Editing a minibinder against a bacterial DUF721 protein

The target is a bacterial DUF721 domain-containing protein: MEPIAEIIRRVLSRKGLEKGIKEAEVLGKWPQIAGTVLANHAEAVAIEKGILFLRVMDSAWRNELSLLSEELIKKINDDFGEKRVNRIHLI

The starting minibinder: DEALNLLIALLIKASKIPSLDKAIKFLKDVLDDIMEEVFEENKDNEEEIEELEEEFEKAMEEALKEVEGISDEIKKFVRRWLRNFRKKVKNR

Predicted complex (target, then binder):
Amino acid sequence: MEPIAEIIRRVLSRKGLEKGIKEAEVLGKWPQIAGTVLANHAEAVAIEKGILFLRVMDSAWRNELSLLSEELIKKINDDFGEKRVNRIHLI
Amino acid sequence: DEALNLLIALLIKASKIPSLDKAIKFLKDVLDDIMEEVFEENKDNEEEIEELEEEFEKAMEEALKEVEGISDEIKKFVRRWLRNFRKKVKNR
């Protein structure tokens, strides 16, 4: 029996969507990976070419996130078990 | 990657399309191809097709709950599409 996930993945690959869907997985899991406190102050809005774009609601959190960028990148990639993000860009 | 995570990502991608009409067309194109693949890969195994449809429906309903900010129009389309998928499985 073939799991439904394999069929979904095969269709997405055939349509050229696999990379875009893998990037969107980061967006969907952002609250889970970041935790509720950080996710309430920073919205993951896009990912492109390995760059995660976060919208930050105030300047204090913007400074804090800038200092934590490498730690967040590692946390995200460790959760997926592969490199999904190589850079964070704060909007 | 599990089916739920893939479907959440698909819904997020559709929700970022500015035009509702284009978002629905994007989803329809992908979902119809998934249904076609289920039937083509399992065309002589009705039990497998039924199990795959059930798994897909369960994962999609959970994904609809998980994606915040998804429009009601997209939710209505997906749920109608799911009913159609189930009907086609039962009418084979």
């Amino acid at each position: 029996m073939e799991p439904i996930a394999e069929i979904i993945r095969r269709v997405l690959s055939r349509k050229g969507l696999e990379k875009g869907i893998k990037e969107a997985e980061v967006l969907g899991k952002w609250p889970q990976i970041a935790g509720t406190v950080l996710a309430n102050h920073a919205e993951a809005v896009a990912i492109e070419k390995g760059i995660l774009f976060l919208r930050v609601m105030d300047s204090a959190w913007r400074n804090e996130l800038s200092l934590l960028s490498e730690e967040l990148i590692k946390k995200i990639n460790d959760d997926f078990g592969e490199k999904r993000v190589n850079r964070i860009h704060l909007i | 990657d599990e089916a739920l995570n893939l479907l959440i990502a698909l819904l997020i991608k559709a929700s970022k399309i500015p035009s509702l009409d284009k978002a629905i067309k994007f989803l329809k194109d992908v979902l119809d191809d998934i249904m076609e693949e289920v039937f083509e890969e399992n065309k002589d195994n009705e039990e497998e097709i039924e199990e795959l449809e059930e798994e897909f429906e369960k994962a999609m309903e959970e994904a609809l709950k998980e994606v915040e900010g998804i429009s009601d129009e997209i939710k209505k389309f997906v749920r109608r599409w799911l009913r159609n998928f189930r009907k086609k499985v039962k009418n084979r």

Every structure and outcome here is a prediction from a modeled interface, not a measurement.

Upon A9K + F56N, the complex was predicted to form less readily. Binder A9, on helix 1, had nestled against target I21, A24 and E25; lysine added a salt bridge to E25 but lost A24. On helix 3, binder F56 had covered target I4 and I8, while asparagine reached only I4. The lost nonpolar contact may have outweighed the new charge pair.

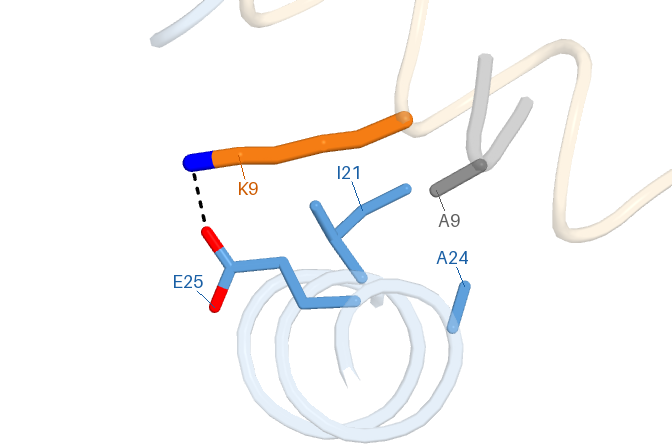
A9K beside target I21, A24 and E25, with the old side chain gray, the new one orange and target residues blue. These views use one predicted model apiece and draw its polar contacts as dashes; the description keeps to bonds found in a majority of the models.

Our model estimated that A3W + F26M + D29E left binding about the same. The tryptophan added target I4 to alanine's contact with A5, and methionine replaced phenylalanine against target L17. Binder D29's salt bridge to target K15 faded to a glancing contact. Gains and losses may have balanced, and the starting design remained the baseline.

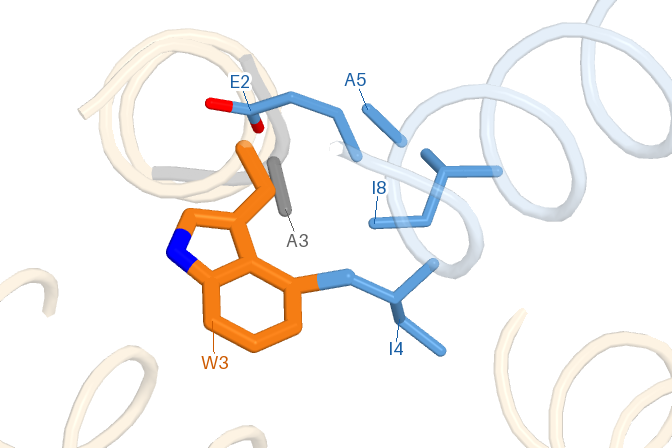
A3W with target E2, I4, A5 and I8.

The predicted effect of D29N + E55A was neutral. Asparagine traded the salt bridge with target K15 for a hydrogen bond, and alanine still touched target I4, suggesting that neither acidic side chain was essential.

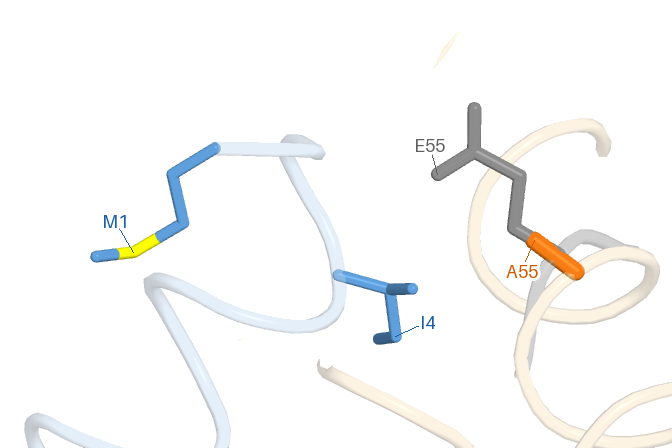
E55A with target M1 and I4.

Upon L6Q, the modeled complex formed more readily. Binder L6 had leaned on target A5, I8 and R9. Glutamine gave up R9, kept the other two and hydrogen-bonded to the A5 backbone. Nearby, binder N5 gained contact with target E25, and binder K13 with target I21 and A24. The amide probably helped seat helix 1 by adding a polar anchor that leucine cannot supply. This design became the baseline.

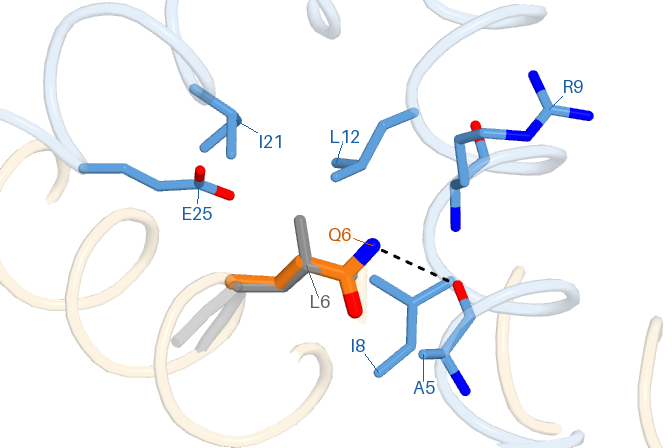
L6Q with target A5, I8, R9, L12, I21 and E25.

Our model estimated that Q6K + K16L + E41N sharply diminished binding. Binder K6 and L16 made no steady target contact, although N41 hydrogen-bonded to target E2. The pose shifted, and binder A9 left target I21 and E25. Losing the glutamine anchor is a plausible cause, but it was not tested alone.

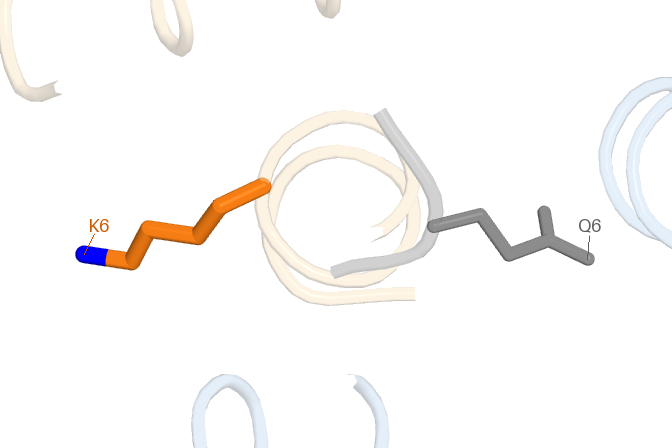
Q6K, with the old binder laid onto the new pose and no target residue close enough to draw.

For I8Y + K13H + L52F, the predicted effect was strongly unfavorable. The tyrosine settled against target G28, but histidine kept only target I21 of lysine's contacts with G20, I21 and A24. Binder L52, on helix 3, had fitted against target P3, I4 and I7; phenylalanine lost P3, and binder F56 lost target I4. A rigid ring may fit poorly there.

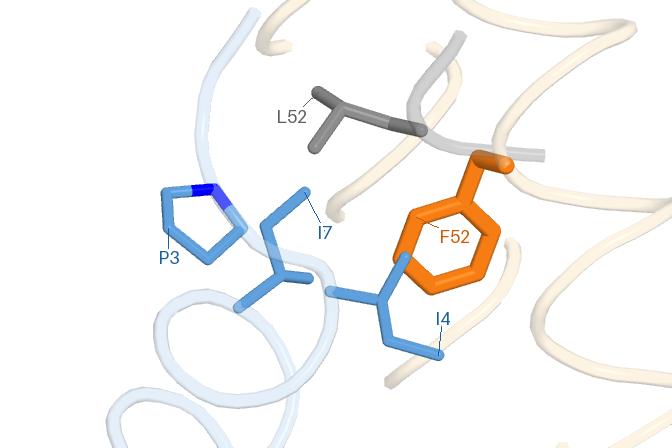
L52F with target P3, I4 and I7.

Upon D1S + I8T + E37D, the complex was predicted to form about as readily. Serine removed a negative charge near target E2, and threonine, like isoleucine, only grazed target G28. Binder E37, on helix 2, had lain against target I7 and V11 and paired with R10 and R14. The shorter aspartate kept only R14, but binder D33 picked up target V11 and R14, perhaps compensating.

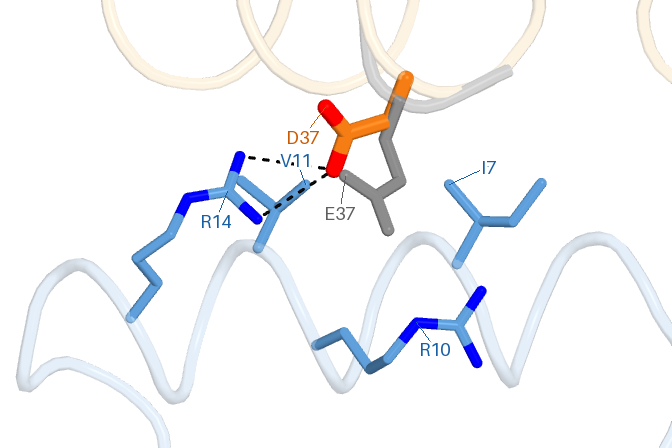
E37D with target I7, R10, V11 and R14.

Our model estimated that Q6F + K13E + V30I diminished binding. Phenylalanine touched a broad patch, including target I21 and E25, but lacked glutamine's hydrogen bond, and binder A9 lost its contacts with that pair and A24. Binder E13 let go of target G20, I21 and A24, while I30 preserved valine's contact with target K15. The ring may have crowded helix 1 out of place.

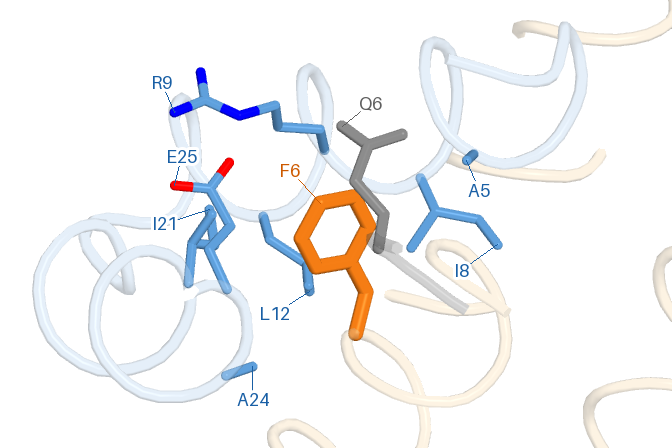
Q6F with target A5, I8, R9, L12, I21, A24 and E25.

The predicted effect of D1S + I8T + E41D was favorable, and all three edits entered the baseline. The serine and threonine behaved as before. Binder E41 had only brushed target R10, whereas aspartate formed a salt bridge with it. That bridge is a likely contributor, though the other two edits may have helped, now that binder E37 was left intact.

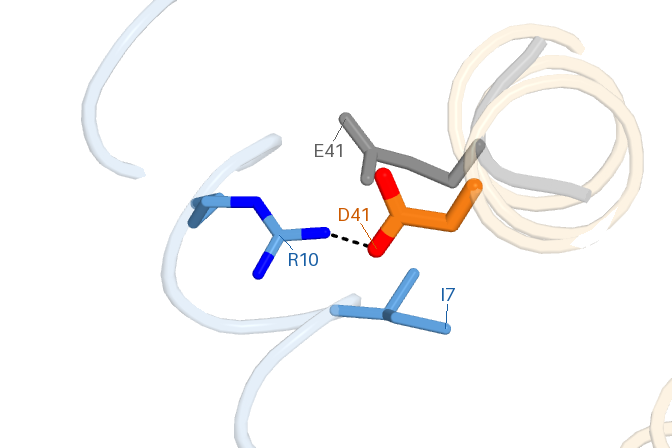
E41D with target I7 and R10.

Upon V30H + D33F + L52F, the complex was predicted to form far less readily. Binder V30 had rested against target K15, D33 had paired with its charge, and L52 had covered target P3, I4 and I7. The variant could not be placed with confidence, so the new contacts are unknown. L52F had now appeared in two large predicted losses, never alone.

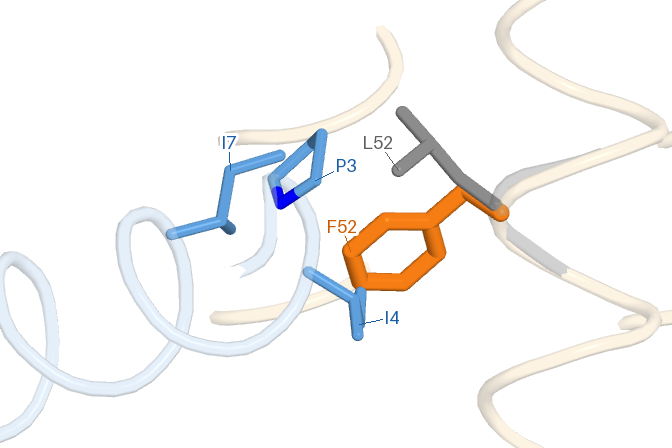
L52F with target P3, I4 and I7, the variant laid onto the earlier design's pose.

Our model estimated that E37V + L52I did not appreciably change binding. Valine gave up the salt bridges to target R10 and R14 but still covered I7 and V11. Isoleucine retained only target I4. Both sites apparently tolerated a branched aliphatic side chain, perhaps helped by new contacts of binder I12 with target L27 and binder D33 with target V11.

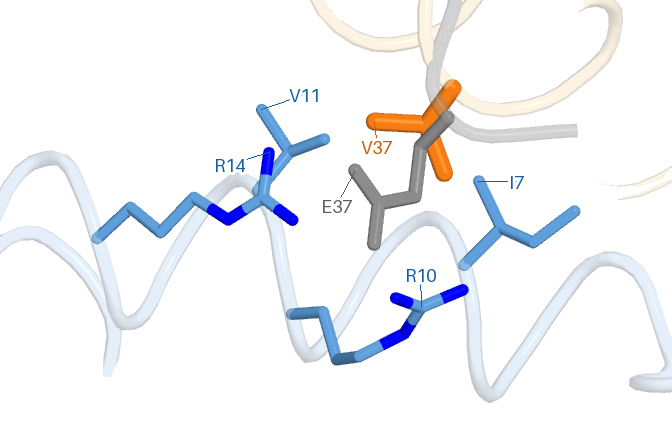
E37V with target I7, R10, V11 and R14.

For A9V + K16I + E37W, the predicted effect was unfavorable. Tryptophan lay across glutamate's four partners without its salt bridges. The pose shifted: binder position 9 left target I21, A24 and E25 to skim V45, A46 and E48, and binder I16 met target K49, where lysine had grazed L27 and V45. Valine may have been too bulky for alanine's seat.

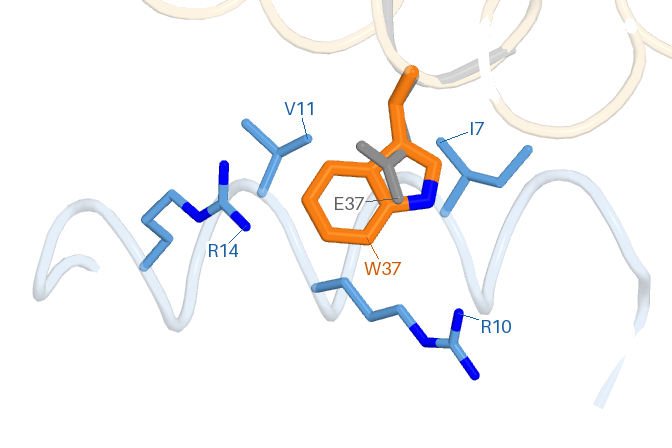
E37W with target I7, R10, V11 and R14, the old binder laid onto the new pose.

Upon I17M + E37D, the modeled complex formed less readily. Binder loop position 17 made no steady target contact either way. Aspartate kept both arginine bridges but lost target I7 and V11, and binder L52 also lost I7. Thinner coverage of I7 may have mattered, but E37D had appeared in a neutral round too, so the cause is uncertain.

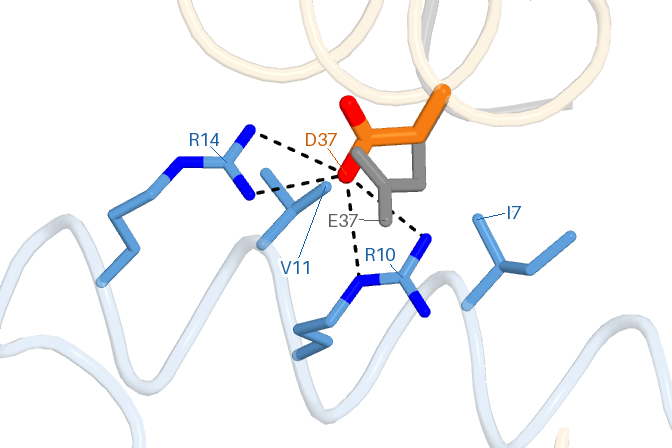
E37D with target I7, R10, V11 and R14.

Our model estimated that E66N + D72K boosted binding, and both were carried into the baseline. Neither position, on binder helices 3 and 4, steadily touched the target before or after. The edits made the acidic binder less negative, and binder I12 gained contact with target L27, but the contacts do not clearly explain the gain.

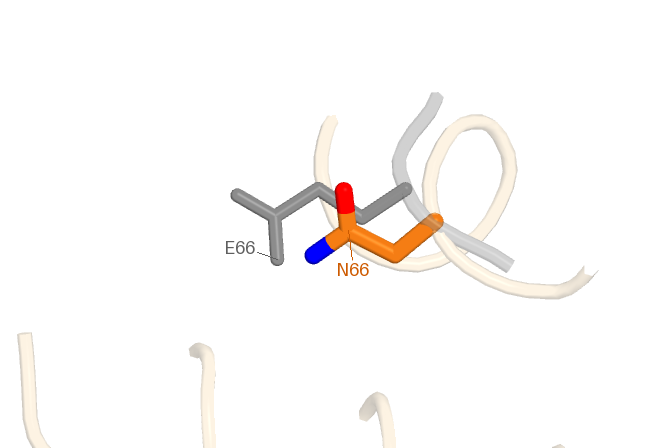
E66N, with no target residue close enough to draw.

The predicted effect of E46K + E55S was neutral. Binder position 46 stayed clear of the target. Serine kept glutamate's contact with target I4 and removed a like charge near target E2, suggesting that this repulsion cost little.

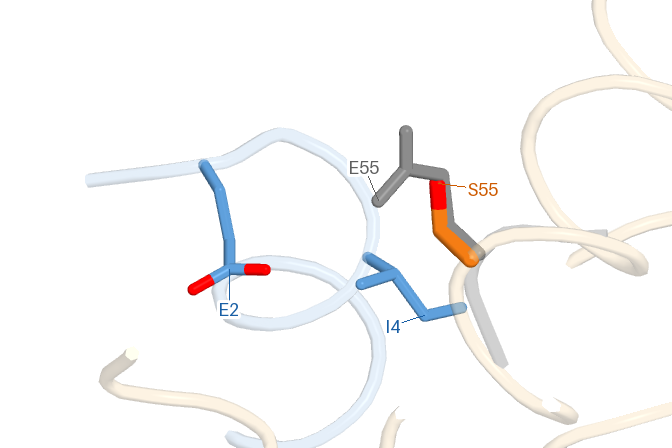
E55S with target E2 and I4.

Upon A9Q + D41M, the complex was predicted to form far less readily. Glutamine kept alanine's three partners, but binder N5, L10 and I12 lost target K29, I21 and L27, respectively, as though the longer side chain had propped helix 1 away. Methionine exchanged the salt bridge to target R10 for packing against I7 and R10. Either edit could have been costly.

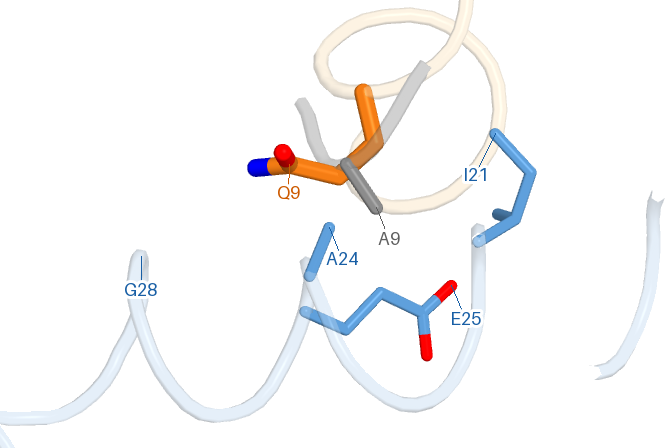
A9Q with target I21, A24, E25 and G28.

Our model estimated that Q6P + V38T diminished binding. Proline touched target I8 and R9 but lost the hydrogen bond to A5, and it tends to distort helices. Binder V38 had sat against target I7, which the more polar threonine only skimmed. Both changes plausibly loosened the fit, and the baseline stood.

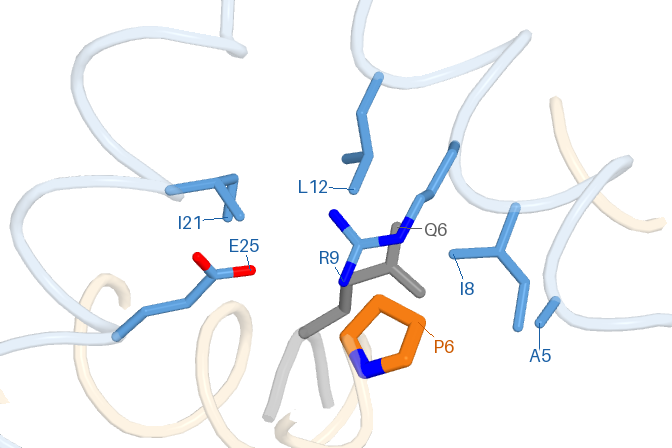
Q6P with target A5, I8, R9, L12, I21 and E25.

The best design, from round 14, carried D1S + L6Q + I8T + E41D + E66N + D72K. It was predicted to bind far better than the start, with a confidently modeled interface: SEALNQLTALLIKASKIPSLDKAIKFLKDVLDDIMEEVFEDNKDNEEEIEELEEEFEKAMEEALKNVEGISKEIKKFVRRWLRNFRKKVKNR

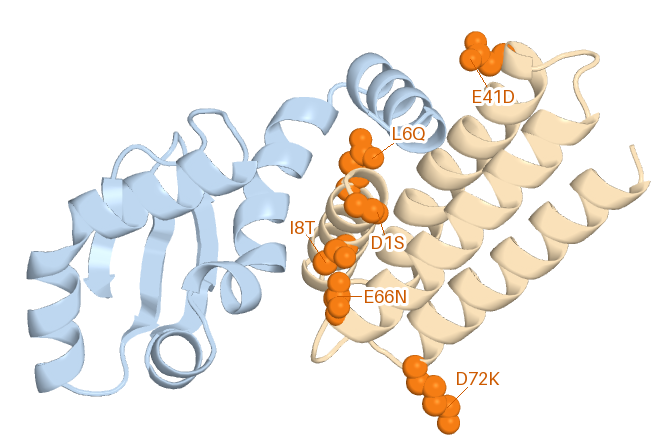
The final complex, with the target pale blue, the binder pale orange and side chains that differ from the start as orange spheres.

Against this target, the predictions favor a closely seated helix 1, with glutamine at binder position 6 bonding to the target A5 backbone, a small alanine at 9 against target I21, A24 and E25, and lysine at 13 alongside. They favor nonpolar cover for target I4, I7, I8 and V11, supplied by binder L7, I34, V38, L52 and F56. Acidic binder residues at 29, 33, 37 and 41 complement target K15, R14 and R10. Aspartate at 41 looked useful, while the charges at 29 and 37 could be given up in some combinations.

The predictions argue against enlarging binder position 9, replacing Q6 or K13, and putting an aromatic ring at 52. These cautions come largely from combined edits; only L6Q was tested alone.